Biochemist: One site on ribosomal protein bS6 of Francisella tularensis mixes a greasy patch with acidic and basic side chains and accessible backbone. How does an antibody Fv satisfy them all?

The target is: MKHYEVVLMIHPDQSDQLDAMLGKYRGIIEEKGGKIHRFEDWGRRQLAYPIEKLHKAHYVLFNIECPTESLEKLQESLRYNDAILRRLVIATKEAITEPSVMMESNEKEVI

The starting Fv is: VH: EVTLKESGPALVKPTQTLTLTCTFSGFSLGAWDVKVGWIRQPPGKALEWLANIMFYDNKYYNPSLKNRLTISKDTSKNQVVLTMTNMDPVDTATYYCARVLSLAFDVWGQGTMVTVSS VL: DIQMTQSPSSLSASVGDRVTITCLASEDLYITLAWYQQKPGKAPKLLIYAAKKLQSGVPSRFSGSGSGTDYTLTISSLQPEDFATYYCQQGDWRLKTFGGGTKVEIK

Here is the predicted structure of the unmutated complex.
């Protein structure tokens, strides 16, 4: 069992498929005794630069604990999903359960 | 079969706190099992979204009301609870709970009318 | 905040008419738009999600179209049970916004 942080950038037009997609990934993580310690849905957010002519992506965050086998299966599933624009997987030392700063309300000052 | 039912007081005095309960059957409130939202409708007016509780207790509030709203779940009772502070006569409305599926509300409760008056 | 402009606010029509209702958004919704029907004294009923997908049990005379900022609900041949108020709704996981509604009345 190792700890990971996973950030997904999902095509903004795929919002109606999101429940099924996330359910599939949850199933892969949990089938061999893995756990999701934190999940956050950051919604559609502006990209710093366009990806495939898109200016926004739907962001989700997972903090997981799973066997290496489960992570490999997850990565393979993400690789073949055209709706995943980018993925980031980072090994972490421990479970992360506290809400991230992204779950706070942000208001931009407008000059 | 999925059903939701709102319950709470029919009458609330100004400045009081409203507590509404959504009781559901046909699904569970596990971390991935269900997403529930609250919507209100003043008499003769449009629908207004209030709050959602989503996967892994992710909570989202209407920005204009967020300082007055708290949403939570009680998995032992199959309930979602909405609390709204500092009630005012303009908050008189029918309050609905509804299941969120994808990004829509696919199953609605019958609604409960809440009147705010002295 | 995303502003939603639903038009018309009301219309009168006869049974058999084609009815079109428009929802305009202040920014691109990426097809995350739903349509609801509400009859007096009743809860809303989901008709269309993801701009064009028909909810189970909804008659095929209802259809949704559009992309970007412009979305349309069409009733191809109005039936007596279709006299109701219709709402569009946009939003991702963080924010939901309803249009102002369109009341469809008997001519």
């Amino acid at each position: 069992m190792k700890h990971y942080e996973v950030v997904l950038m999902i095509h903004p037009d795929q919002s109606d498929q999101l429940d099924a997609m996330l359910g599939k990934y949850r199933g892969i993580i949990e089938e061999k005794g893995g756990k999701i310690h934190r999940f956050e849905d950051w919604g559609r957010r502006q990209l710093a630069y366009p990806i495939e002519k898109l200016h926004k992506a739907h962001y989700v965050l997972f903090n997981i604990e799973c066997p290496t086998e489960s992570l490999e299966k997850l990565q393979e599933s993400l690789r073949y999903n055209d709706a995943i624009l980018r993925r980031l997987v980072i090994a972490t030392k421990e479970a992360i359960t506290e809400p991230s700063v992204m779950m706070e309300s942000n208001e931009k000052e407008v000059i | 079969e999925v059903t939701l039912k709102e319950s709470g007081p029919a009458l609330v005095k100004p400045t009081q706190t409203l507590t509404l309960t959504c009781t559901f059957s046909g699904f569970s409130l596990g971390a991935w099992d269900v997403k529930v939202g609250w919507i209100r409708q003043p008499p003769g007016k449009a629908l207004e979204w209030l709050a959602n509780i989503m996967f892994y207790d992710n909570k989202y509030y209407n920005p204009s009301l967020k300082n007055r709203l708290t949403i939570s779940k009680d998995t032992s009772k199959n309930q979602v609870v909405l609390t709204m502070t500092n009630m005012d006569p303009v908050d008189t409305a029918t309050y609905y709970c509804a299941r969120v599926l994808s990004l829509a509300f696919d199953v609605w409760g019958q609604g409960t009318m809440v009147t705010v008056s002295s | 905040d995303i502003q939603m402009t639903q038009s018309p606010s009301s219309l009168s029509a006869s049974v058999g008419d084609r009815v079109t209702i428009t929802c305009l958004a202040s920014e691109d919704l990426y097809i995350t738009l739903a349509w609801y029907q509400q009859k007096p004294g009743k809860a809303p009923k989901l008709l269309i999600y993801a701009a064009k997908k028909l909810q189970s049990g909804v008659p095929s005379r209802f259809s949704g179209s559009g992309s970007g900022t412009d979305y349309t609900l069409t009733i191809s041949s109005l039936q007596p049970e279709d006299f109701a108020t219709y709402y569009c709704q946009q939003g991702d996981w963080r924010l939901k916004t309803f249009g102002g509604g369109t009341k469809v009345e008997i001519k």

Structural biologist: Every structure and outcome here is a computational prediction, and none has been measured. Numbering runs sequentially along each chain; antibody residues carry VH or VL, and unprefixed residues are the target's. At the start, VH aromatics cover Leu22, Ile36 and Phe39, while salt bridges reach Asp16, Asp19 and Lys56. Each candidate is built on the running best and compared with it.

Biochemist: What does VH Trp32Gln do?

Structural biologist: It is far inferior by the score. The CDR-H1 tryptophan lies across helix residues Leu22 and Arg26 and strand residues Ile36 and Phe39. With glutamine there is no reliable placement of the Fv, perhaps because a small amide cannot cover that broad surface.

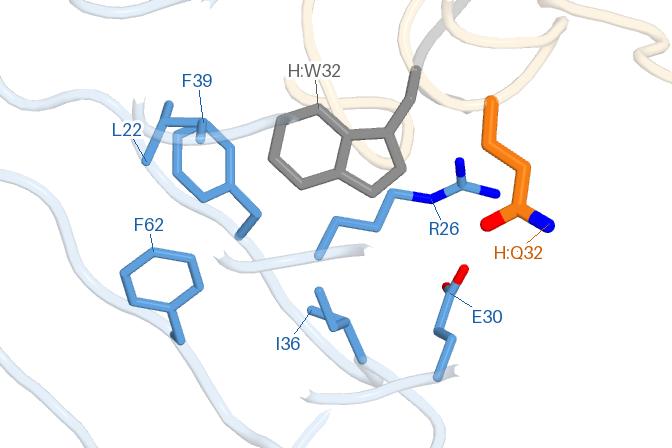
VH Trp32Gln is shown with the old side chain gray, the new one orange, and target residues including Leu22, Arg26 and Phe39 blue. Here and below, any dashes link polar atoms that lie close in one sampled model; only those that persist from model to model count as bonds in the text.

Biochemist: And VH Trp32Tyr + VH Tyr56Arg?

Structural biologist: The modelled interface deteriorates sharply. Both original rings touch Ile36 and Phe39, and the candidate has no dependable binding geometry. Loss of hydrophobic cover is a plausible cause, though this pair cannot apportion the blame.

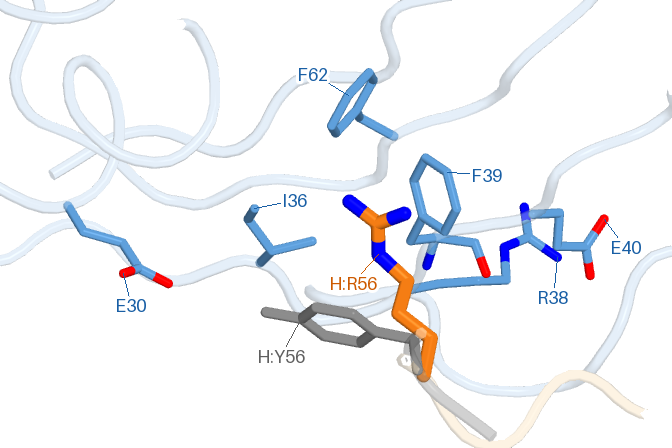
VH Tyr56Arg is overlaid on the earlier pose beside Ile36, Arg38 and Phe39.

Biochemist: What about VL Tyr30Arg?

Structural biologist: That is expected to be a much weaker binder. The CDR-L1 tyrosine rests against Pro12, Arg44 and Lys56. The arginine's contacts are uncertain, but a positive charge between two basic residues would probably be repelled.

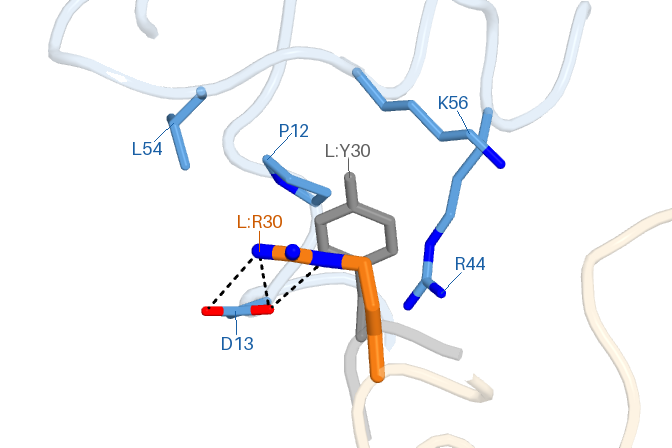
VL Tyr30Arg appears with Pro12, Arg44 and Lys56.

Biochemist: How does VH Tyr56Trp + VH Ser102Lys fare?

Structural biologist: The modelled interface improves, and this becomes the running best. The larger CDR-H2 ring keeps Ile36 and Phe39 and adds Arg26 and Phe62. In CDR-H3, lysine touches Asp16 as serine did, offering a complementary charge, though no salt bridge appears. VH Trp32 also gains Gly23, and VH Phe55 gains Leu18. Either mutation could be responsible.

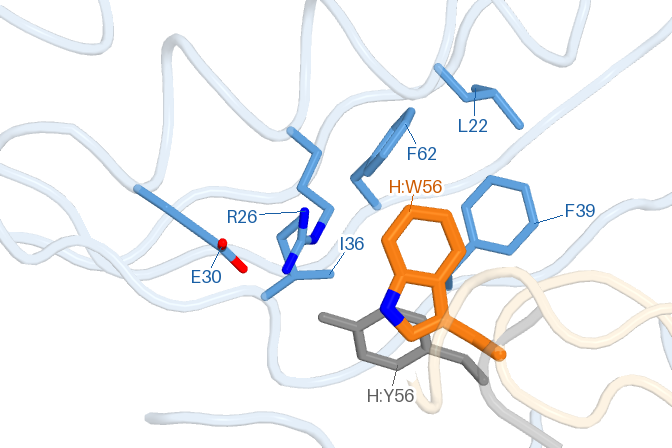
VH Tyr56Trp is drawn among Arg26, Ile36, Phe39 and Phe62.

Biochemist: From there, what of VH Trp32Glu + VL Ala50Arg?

Structural biologist: By the score, it is greatly inferior. In the running best, the tryptophan meets Leu22, Gly23 and Arg26, and the CDR-L2 alanine sits against Asp16. Both new charges look complementary on paper, yet no credible complex emerges. Lost packing or crowding might outweigh any attraction.

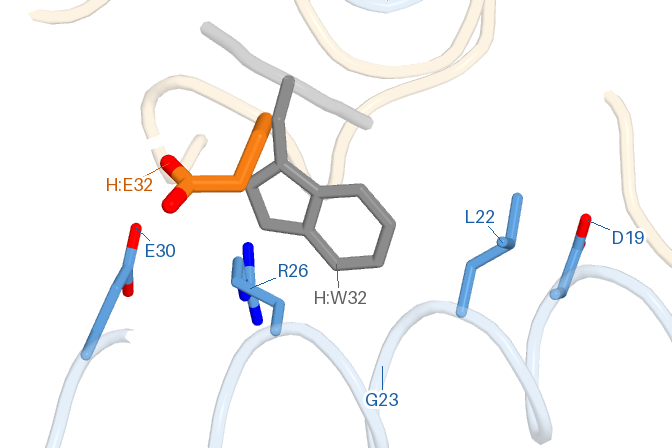
VH Trp32Glu is shown near Leu22, Gly23 and Arg26.

Biochemist: What happens with VH Lys102Ser?

Structural biologist: The modelled interface deteriorates markedly, so lysine stays. Serine keeps the Asp16 contact and adds hydrogen bonds to that residue's backbone and, through its own backbone, to Asp19, while VH Phe55 loses Leu18. Lysine evidently matters in this background, but these contacts do not explain why.

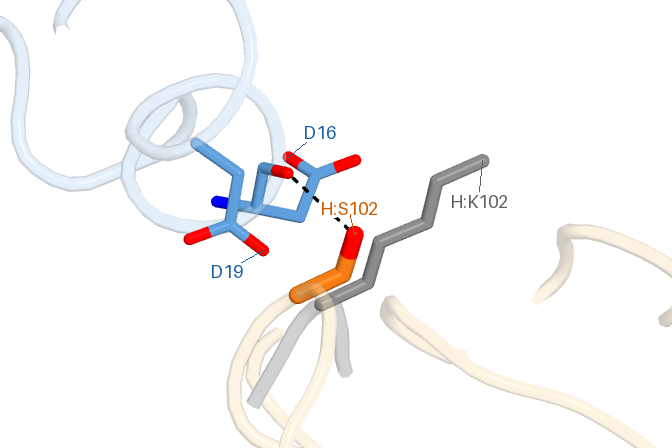
VH Lys102Ser appears beside Asp16 and Asp19.

Biochemist: And VH Trp32Pro + VH Trp56Phe?

Structural biologist: A much weaker binder is expected. Proline retains Arg26 but gives up Leu22 and Gly23, phenylalanine no longer reaches Phe62, and VH Phe55 loses Leu18. Shrinking both side chains probably leaves the patch poorly covered.

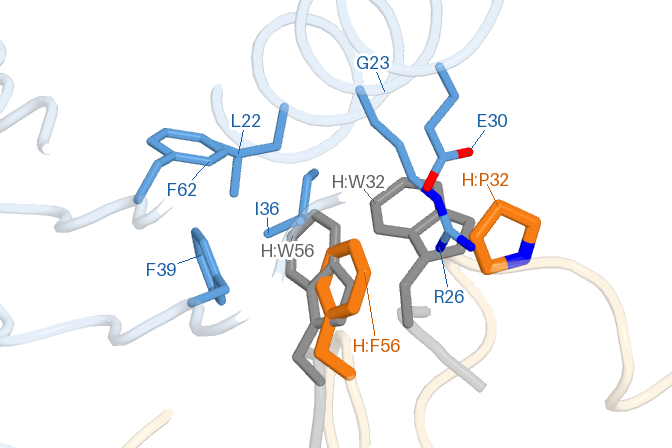
VH Trp32Pro + VH Trp56Phe is drawn with Leu22, Arg26, Phe39 and Phe62.

Biochemist: What does VH Asn58Phe + VH Leu103Phe give?

Structural biologist: A candidate far inferior by the score. The asparagine hydrogen-bonds to the backbone of Phe39 and Asp41 and touches Met103, while the leucine contacts Ser15. The new arrangement is too uncertain to read. Phenylalanine's side chain cannot make those bonds, and added bulk at either position may also hurt.

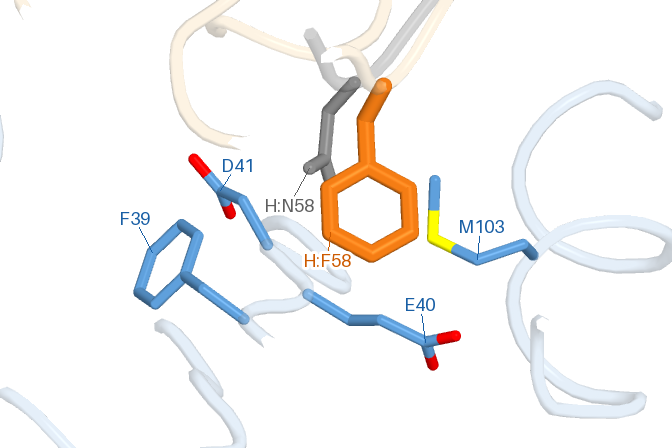
VH Asn58Phe is superimposed on the earlier pose near Phe39, Asp41 and Met103.

Biochemist: How about VH Phe55Arg + VH Asn58Lys?

Structural biologist: The modelled interface deteriorates severely, leaving no trustworthy pose. The phenylalanine ordinarily nestles against Leu18, Asp19, Leu22 and Phe39. Two long cations presumably substitute poorly for that ring and the asparagine's backbone bonds, although their effects cannot be separated.

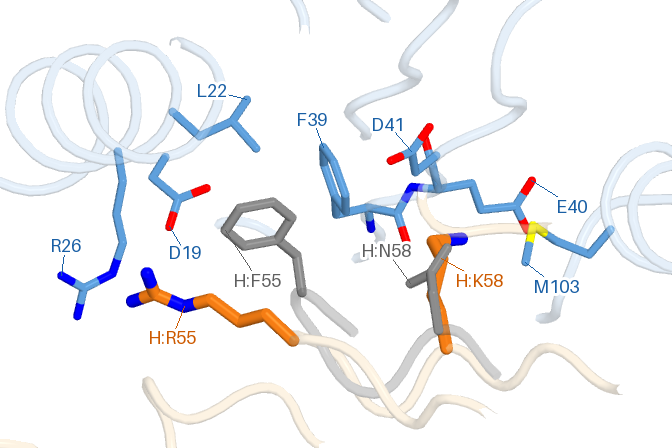
VH Phe55Arg + VH Asn58Lys is overlaid on the earlier pose with Asp19, Leu22, Phe39 and Asp41.

Biochemist: And VH Lys35His?

Structural biologist: It is expected to bind much more weakly. The CDR-H1 salt bridge to Asp19 becomes a hydrogen bond, and VH Phe55 loses Leu18, Asp19 and Leu22. Histidine is shorter and mostly neutral, which suggests that lysine's charge and reach also support the neighbouring packing.

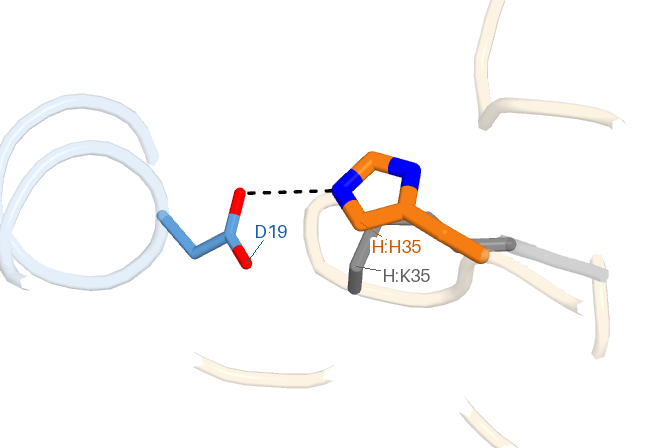
VH Lys35His is shown with Asp19.

Biochemist: What follows from VL Trp93His?

Structural biologist: The score is essentially level, and the running best stands. The CDR-L3 tryptophan touches Leu18, Gly43 and His58 and hydrogen-bonds to Asp41. Histidine instead bonds to the backbone of Asp41 and Gly43 and touches Trp42. Meanwhile VH Trp32 trades Gly23 for Ile36 and Phe39, VH Trp56 trades Arg26 for His37, and VH Phe55 loses Leu18. Gains and losses may cancel.

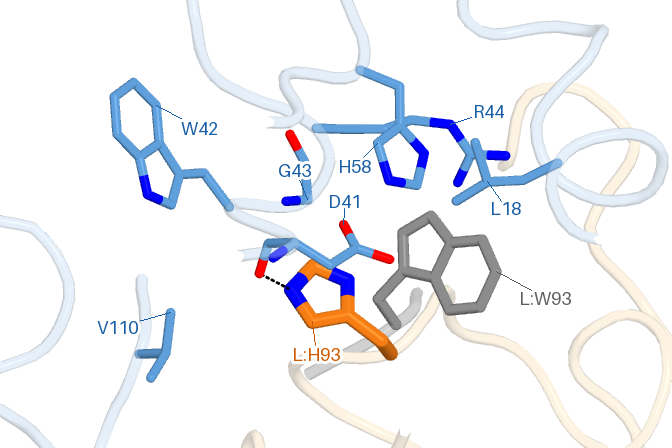
VL Trp93His appears among Leu18, Asp41, Trp42, Gly43 and His58.

Biochemist: What about VH Trp32Glu alone?

Structural biologist: It is far inferior by the score. The ring that covers Leu22, Gly23 and Arg26 is gone, and the Fv finds no convincing position. Glutamate is therefore damaging even without VL Ala50Arg, whose own effect remains unknown.

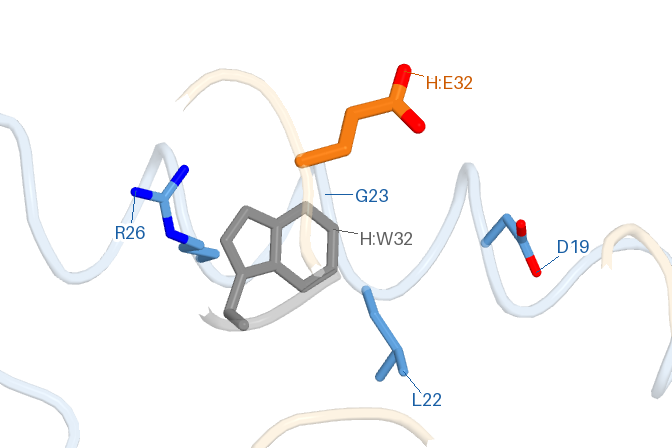
VH Trp32Glu is laid over the earlier pose beside Leu22, Gly23 and Arg26.

Biochemist: And VH Trp32Tyr alone?

Structural biologist: Again, a much weaker binder is expected. No well-defined contacts replace the tryptophan's hold on the helix. Aromatic character seems insufficient; taken together, the substitutions here point to the size and shape of the indole.

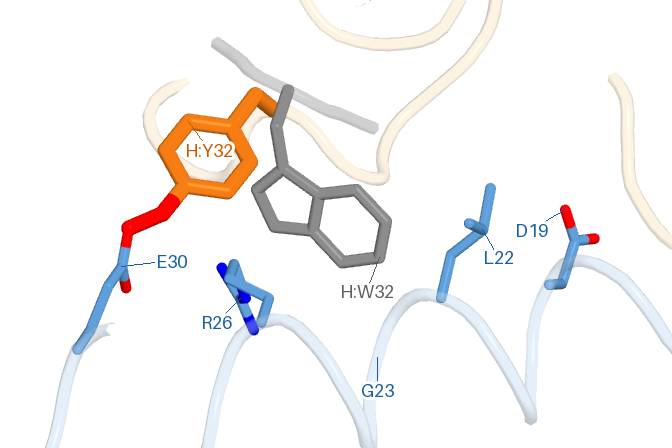
VH Trp32Tyr is drawn near Leu22, Gly23 and Arg26.

Biochemist: How does VL Trp93Ser compare?

Structural biologist: It is superior by the score and becomes the running best. Serine keeps a hydrogen bond to Asp41 while giving up Leu18, Gly43 and His58. The VH aromatics shift their contacts just as they do with histidine, so that shift alone cannot explain the gain. Perhaps a small hydroxyl satisfies Asp41 with less crowding than either ring.

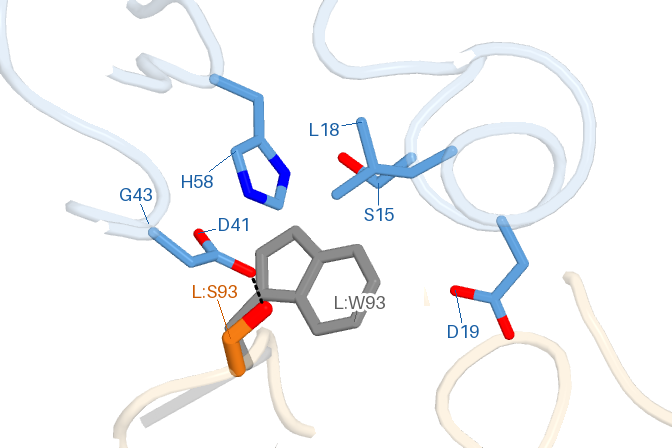
VL Trp93Ser is shown with Leu18, Asp41 and His58.

Biochemist: What does VH Lys102Ser do in this background?

Structural biologist: The modelled interface is about as good as before, and lysine is retained. Serine again touches Asp16 and bonds to its backbone, while VL Arg94 gains contact with Arg45. The same mutation is very costly alongside VL Trp93, so lysine's value appears to depend on the rest of the interface.

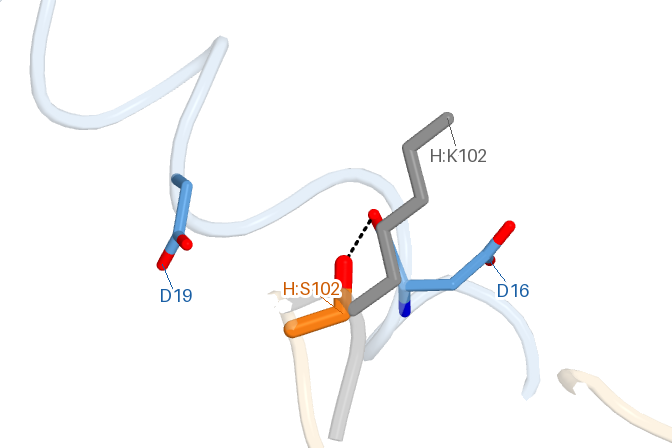
VH Lys102Ser is drawn next to Asp16 and Asp19.

Biochemist: And VL Thr32Gln?

Structural biologist: This is expected to be a stronger binder, and it is carried forward. The CDR-L1 threonine touches and hydrogen-bonds to Arg44. Glutamine instead bonds to Asp16 and the backbone of Pro12 and Asp13, and lies against Ser15 and Asp16. Its longer reach, with an amide that both donates and accepts, probably suits this polar junction of loop and helix.

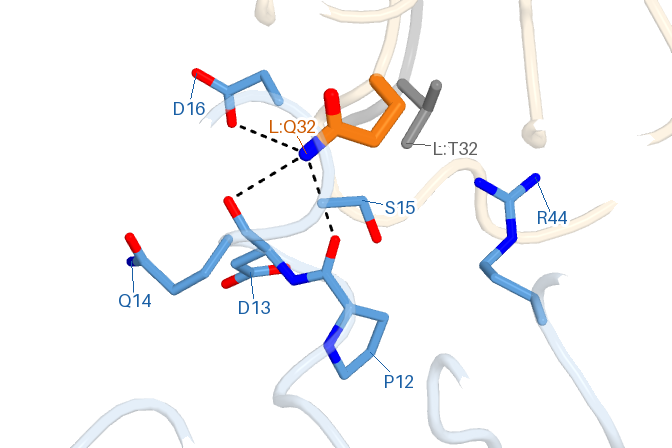
VL Thr32Gln appears with Pro12, Asp13, Ser15, Asp16 and Arg44.

Biochemist: Which candidate is best overall?

Structural biologist: The one carrying VH Tyr56Trp + VH Ser102Lys + VL Trp93Ser + VL Thr32Gln. It is far superior to the start by the score, and its interface is predicted with confidence.

Its sequence is: VH: EVTLKESGPALVKPTQTLTLTCTFSGFSLGAWDVKVGWIRQPPGKALEWLANIMFWDNKYYNPSLKNRLTISKDTSKNQVVLTMTNMDPVDTATYYCARVLKLAFDVWGQGTMVTVSS VL: DIQMTQSPSSLSASVGDRVTITCLASEDLYIQLAWYQQKPGKAPKLLIYAAKKLQSGVPSRFSGSGSGTDYTLTISSLQPEDFATYYCQQGDSRLKTFGGGTKVEIK

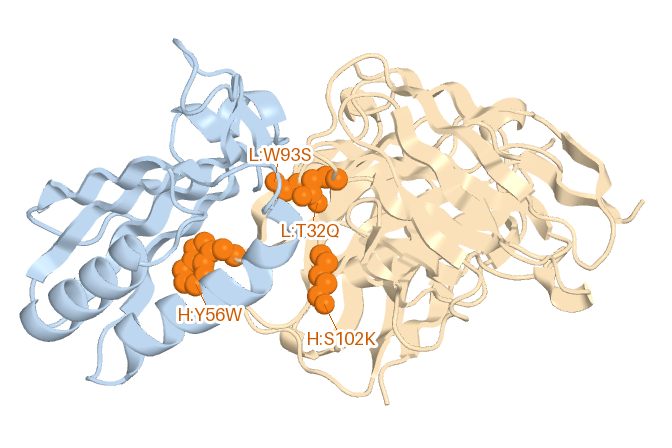
The whole final complex shows the target in pale blue, the Fv in pale orange, and side chains that differ from the start as orange spheres.

Biochemist: So what does this target want from a binder?

Structural biologist: The predictions favor broad aromatic cover around Leu22, Ile36 and Phe39. Tryptophan at VH 32 has the clearest support; the evidence for VH Phe55 and VH Trp56 comes from paired mutations. Around that patch, they favor VH Lys35 opposite Asp19, VL Tyr30 between Arg44 and Lys56, glutamine at VL 32 for the loop backbone, and a small hydroxyl at VL 93 for Asp41. The best model also keeps VH Asn58 and VH Tyr60 bonded to strand backbone, with salt bridges from VL Glu27 to Lys56 and VL Lys53 to Asp16. VH Lys102 helps in one background but shows no clear contact in the final complex.

They argue against shrinking or charging the aromatic cluster, replacing the lysine at Asp19 with histidine, and putting arginine at VL 30. A nearby opposite charge or an extra hydrogen bond does not by itself ensure a better modelled interface.